Biochemist: The target is a nitroreductase family deazaflavin-dependent oxidoreductase from Cryobacterium: MSDFNEQIISEFRENNGHVTTAGFGSNLVLLHTTGARTGAERVSPVMSIRDGDAWLVVASAGGRPQHPAWYFNLLSHPETSIETPEGTVAVTATDLDGDEHARAWAKIIALAPGFAGYQERAVERRIPVLRLVRNA

The starting binder is a nanobody: QVQLVESGGGLVQVGGSLRLSCVVSGSLDVFYLLGWYRQAPGKRREMVADIDSFGETEYAGSVKGRFTISRDNAKKTSYLQMNNVKPEDTGVYYCRLFYASSYWGQGTQVTVSS

Backbone model:
Amino acid sequence: MSDFNEQIISEFRENNGHVTTAGFGSNLVLLHTTGARTGAERVSPVMSIRDGDAWLVVASAGGRPQHPAWYFNLLSHPETSIETPEGTVAVTATDLDGDEHARAWAKIIALAPGFAGYQERAVERRIPVLRLVRNA
Amino acid sequence: QVQLVESGGGLVQVGGSLRLSCVVSGSLDVFYLLGWYRQAPGKRREMVADIDSFGETEYAGSVKGRFTISRDNAKKTSYLQMNNVKPEDTGVYYCRLFYASSYWGQGTQVTVSS
């Protein structure tokens, strides 16, 4: 985790999810994951959009060749929590495929066009989108 | 209309330092990746370093430990700090933006002299 990420997390928590200094606004959640290999707890700021009562999160890693570590961690331990502007929510993650991925991807790039550029850069992988659903 | 302008190139002695800047102009959100690439005469353009919107970086092996990429989201600017430069660092350095599409700057010449 970079010093920049630590700054984002601190500002998120101090400002009810609004991150002005880094320019993200209210477009983030803080994703909690458990290390797939280590068991260590991690917090990652990620771009998120609402999809009905759920959240979509994008494993873009800036279009780099490898998925981000949090993607694998979340697949290994899909029941976790997210910090949102309105509070902490217990969720279960599903890795989208097929038409669900395509629909989610269209929503994401409509809001954040830069993700289309990330997919262009990621020639050898399709960028994953996960749907996070609030636990009962 | 997104535009990239590089600056800071020039002549630098072996072992010296130079700082390149890339300013992005235009209407865009924060979710973009900025990279630095370089091209020596007769060679392919190669990646040097990149930085995503969350500050995560990658470096080519040949520059790791000597070059540092950074960004200032408020100024829409990326910096490439080049330390301990070597003759093989000579080339035209291009800023590249990955946003809705991919964009290149016009390039800035870096020449490492003995």

How does it sit?

Structural biologist: The structures and binding outcomes here are all predictions, with no affinity measurements behind them. Numbering is sequential along each chain, not by an antibody scheme. In CDR1, V30 and F31 lie against the target's F24, and L33 against its Y118 and R121. In CDR2, F54 covers a hydrophobic patch around target L28, while D50 and D52 pair with target R64. CDR3 follows the target helix from P113 to R121.

Biochemist: What does S53T do in CDR2?

Structural biologist: It ranks worse than the start. Threonine keeps serine's contact with target F24 and adds a hydrogen bond to target Y118, but framework N73 loses its bond to the target's A22 backbone. The extra methyl may shift the fit.

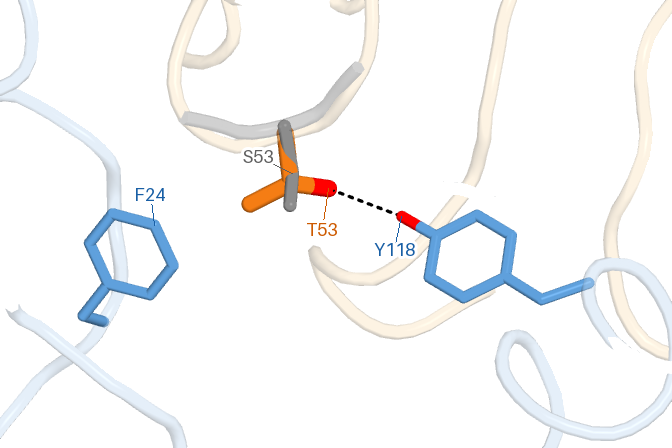
S53T beside target F24 and Y118, with the old side chain gray, the new one orange and target residues blue. The close-ups each come from a single predicted structure, whose polar contacts are dashed; the text follows the consensus of the predictions, so the two can differ.

Biochemist: And F31N, in CDR1?

Structural biologist: Predicted affinity is about the same, so the start remains the running best. Asparagine gives up target F24, N27 and L28, keeps M47 and F115, and reaches G114 and Y118, apparently an even trade.

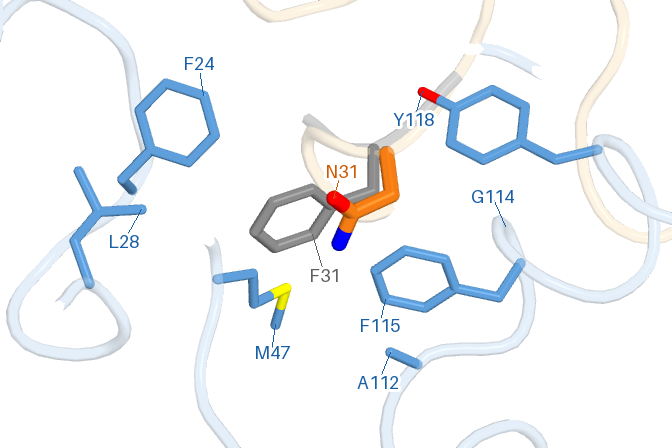
F31N among target F24, L28, M47, G114, F115 and Y118.

Biochemist: What about Y99N in CDR3?

Structural biologist: That ranks worse. The tyrosine rests on target G114, with a backbone hydrogen bond to target G117. With asparagine the binder cannot be placed reliably, so any new contacts are unknown.

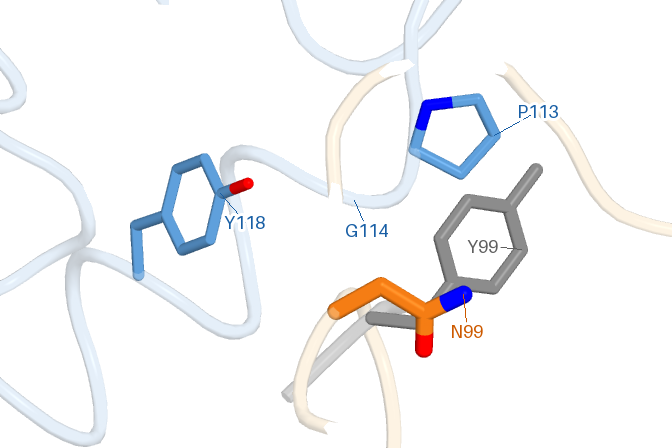
Y99N near target P113, G114 and Y118.

Biochemist: How does V30D fare in CDR1?

Structural biologist: Predicted affinity is far lower, and no dependable arrangement emerges. Valine sits against target G23 and F24, where a carboxylate would probably shed water without finding a charged partner.

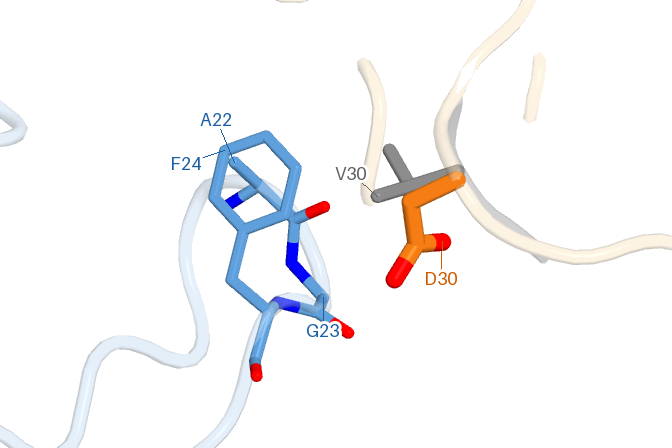
V30D beside target A22, G23 and F24.

Biochemist: Back in CDR2, what about S53F?

Structural biologist: It ranks worse. The ring extends the contact from target F24 to F115 and Y118, but binder F31 loses target L28 and F115. Both replacements are larger than serine and disturb other contacts, suggesting limited room.

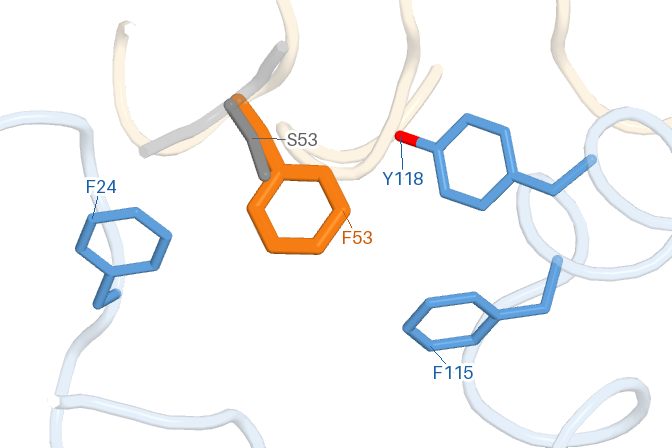
S53F with target F24, F115 and Y118.

Biochemist: Suppose L33E in CDR1 comes with T57E in CDR2?

Structural biologist: The pair ranks far worse, leaving the binder's placement uncertain. L33 lies against target G62, Y118 and R121, whereas T57 only grazes target R64. Losing leucine's nonpolar surface is a plausible cause, but neither substitution is tested alone.

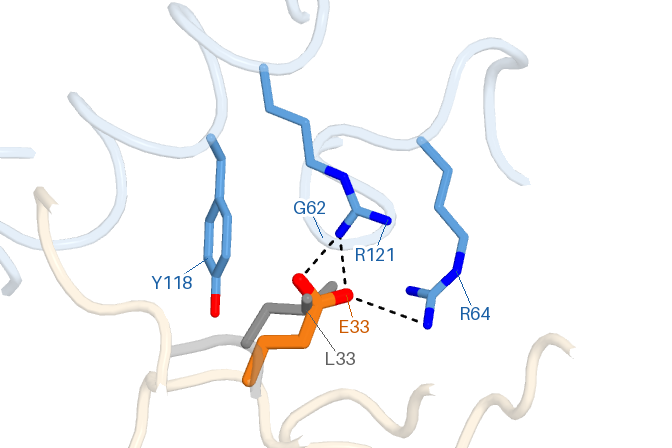
L33E among target G62, R64, Y118 and R121.

Biochemist: And G55R with E56Y, both in CDR2?

Structural biologist: Predicted affinity is higher, making this the running best. Glycine hardly reaches target F4, while arginine lies against it. Tyrosine retains glutamate's hydrogen bonds to target N5 and, through the backbone, R64, and also meets target M1. Covering more of the target's N-terminal region may help, though the credit belongs to the pair.

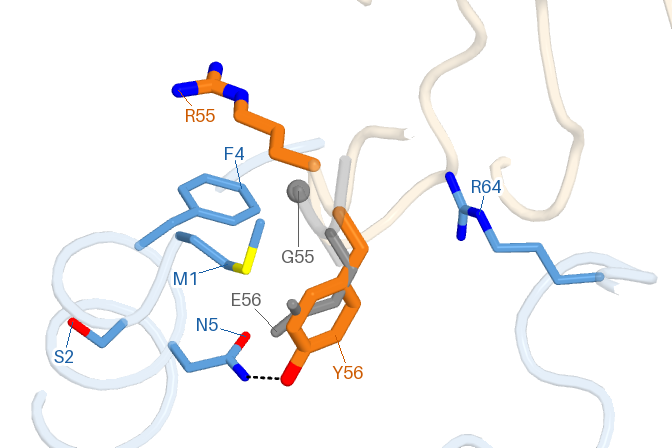
G55R and E56Y with target M1, S2, F4, N5 and R64.

Biochemist: On that design, what does Y99I do?

Structural biologist: It lowers predicted affinity. Isoleucine still touches target P113 and G114, but the backbone bond to G117 disappears. Considering Y99N too, the aromatic ring may help seat CDR3 along this helix.

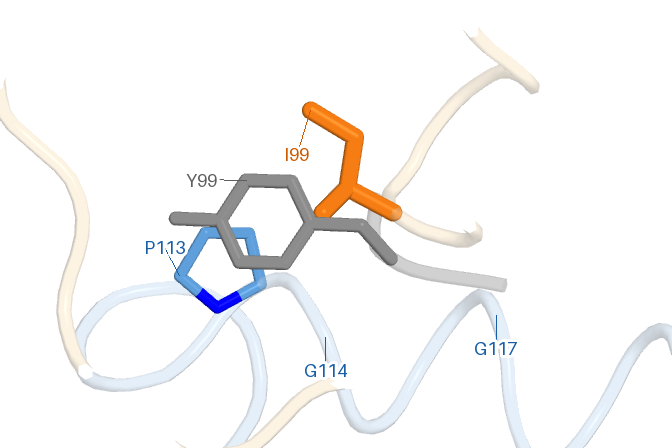
Y99I beside target P113, G114 and G117.

Biochemist: What comes of D29S in CDR1?

Structural biologist: The ranking is essentially unchanged, and D29 stays. Aspartate only skims target L111 through G114, and serine just brushes A112, so little seems to depend on either.

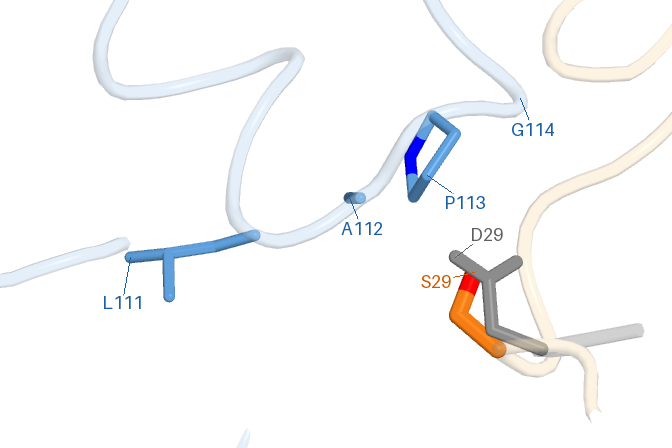
D29S near target L111, A112, P113 and G114.

Biochemist: How about D50N in CDR2?

Structural biologist: It ranks better and is carried forward. Aspartate's salt bridges to target R64 and R121 vanish, leaving asparagine in faint contact with R121. Binder Y56 now leans on target R64 but loses its hydrogen bonds. These contacts don't explain the gain; perhaps a neutral amide is cheaper to bury.

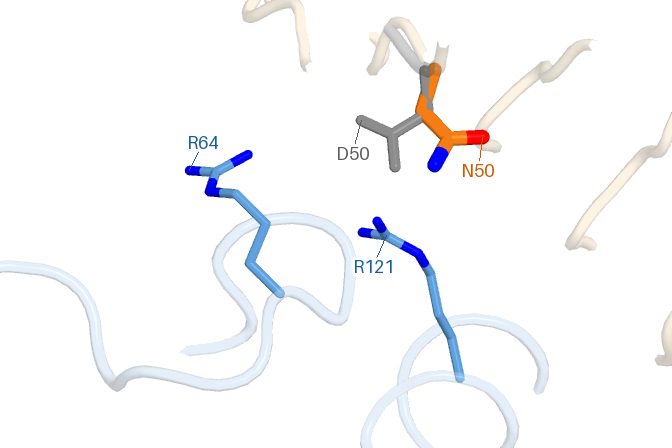
D50N with target R64 and R121.

Biochemist: What happens with Y32H in CDR1 plus D52E in CDR2?

Structural biologist: Predicted affinity is much lower. Histidine keeps the backbone bond to target Y118, and glutamate pairs with target R121 as well as the original R64. However, binder F31 leaves target N27 and L28, and binder S53 leaves target F24. Either substitution could be displacing the loops.

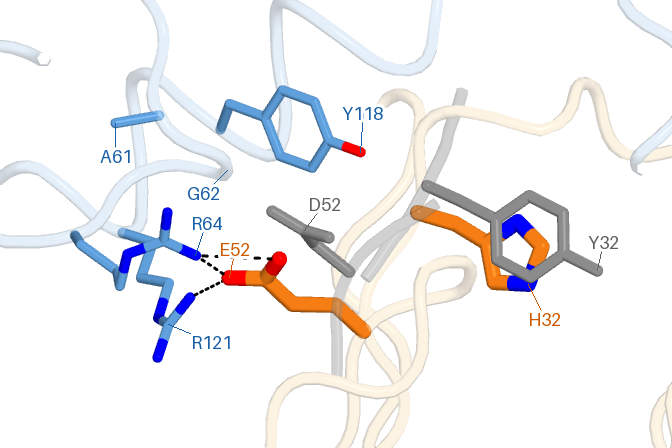
Y32H and D52E among target G62, R64, Y118 and R121.

Biochemist: And F54M in CDR2 with S102W in CDR3?

Structural biologist: This trial ranks far worse and yields no trustworthy structure. F54 nestles among target I8, F24, L28 and P45, and S102 has a backbone bond to target E120. Flexible methionine may fill the patch poorly, or tryptophan may crowd the helix.

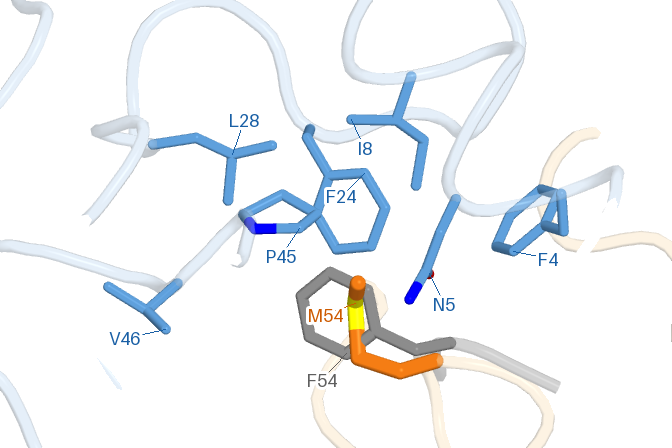
F54M among target I8, F24, L28 and P45.

Biochemist: What does F31N do on the current running best?

Structural biologist: Here it ranks better, and it is kept. Asparagine again trades target F24, N27 and L28 for Y118, but now hydrogen-bonds to that tyrosine. Binder S102 also gains a bond to target E120. The intervening CDR2 substitutions may position the binder so that the amide finds a partner.

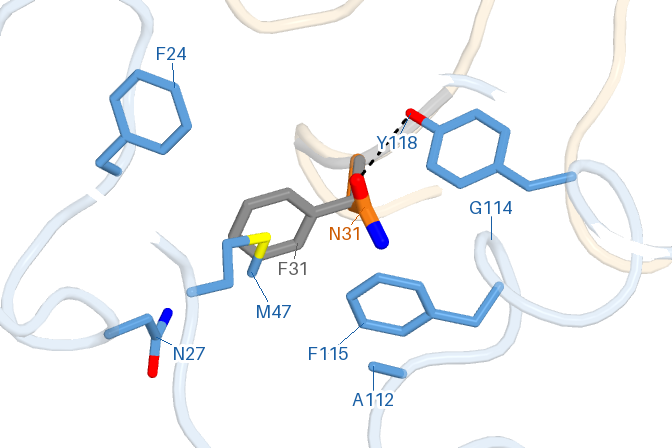
F31N with target F24, N27, M47, F115 and Y118.

Biochemist: What about S102N?

Structural biologist: Predicted affinity is lower. Asparagine still hydrogen-bonds to target E120 but loses serine's backbone bond there, and binder N31 loses its bond to target Y118. The larger side chain may nudge both loops.

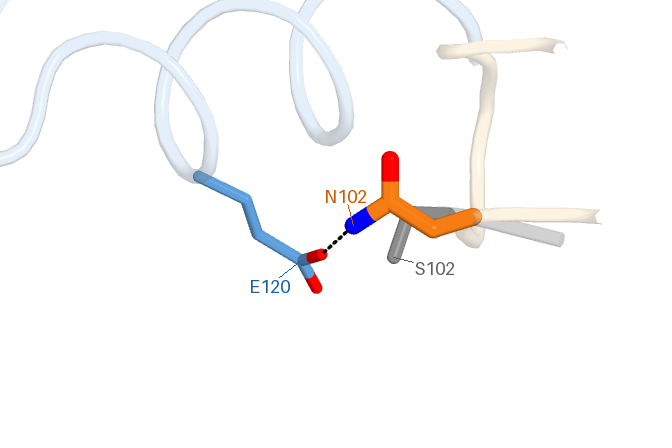
S102N beside target E120.

Biochemist: And R55V in CDR2 with F98Y in CDR3?

Structural biologist: Together they rank far worse. Valine still meets target F4, while tyrosine keeps target R121 but loses G117. Binder N31's bond to target Y118 also goes, as does binder F54's contact with target I8. The substitutions' effects cannot be separated.

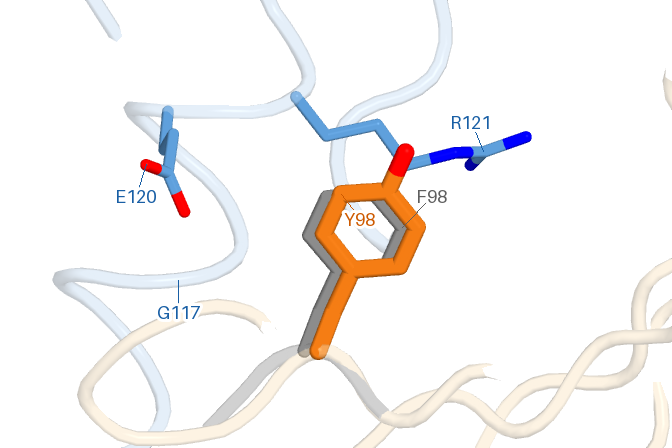
F98Y near target G117, E120 and R121.

Biochemist: Which design is best overall?

Structural biologist: The one carrying F31N, D50N, G55R and E56Y, which ranks far better than the start and has a confidently predicted interface: QVQLVESGGGLVQVGGSLRLSCVVSGSLDVNYLLGWYRQAPGKRREMVANIDSFRYTEYAGSVKGRFTISRDNAKKTSYLQMNNVKPEDTGVYYCRLFYASSYWGQGTQVTVSS

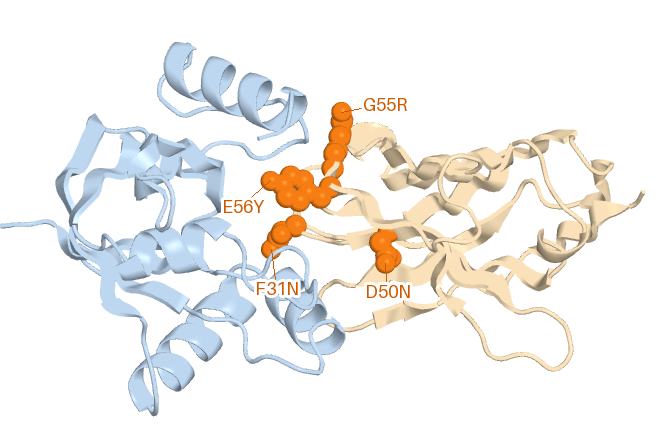
The whole final complex, with the target pale blue, the binder pale orange and side chains that differ from the start as orange spheres.

Biochemist: So what does this target want from a binder?

Structural biologist: The predictions favor nonpolar side chains around target F24, supplied by binder V30 and F54, with a small serine at 53. Along the target's P113 to R121 helix, they favor a hydrogen-bonding asparagine at binder 31, given the revised CDR2, an aromatic Y99 and a compact S102. Near the target's arginines they prefer neutral N50, with binder D52 keeping the salt bridge to R64. Binder R55 and Y56 together cover target F4 and N5.

Binder Y32, L33, D52, F54 and F98 look worth keeping, though that evidence comes from paired substitutions. The predictions argue against an acid at binder 30, extra bulk at 53 or 102, and adding a salt bridge or hydrogen bond at the expense of the surrounding fit.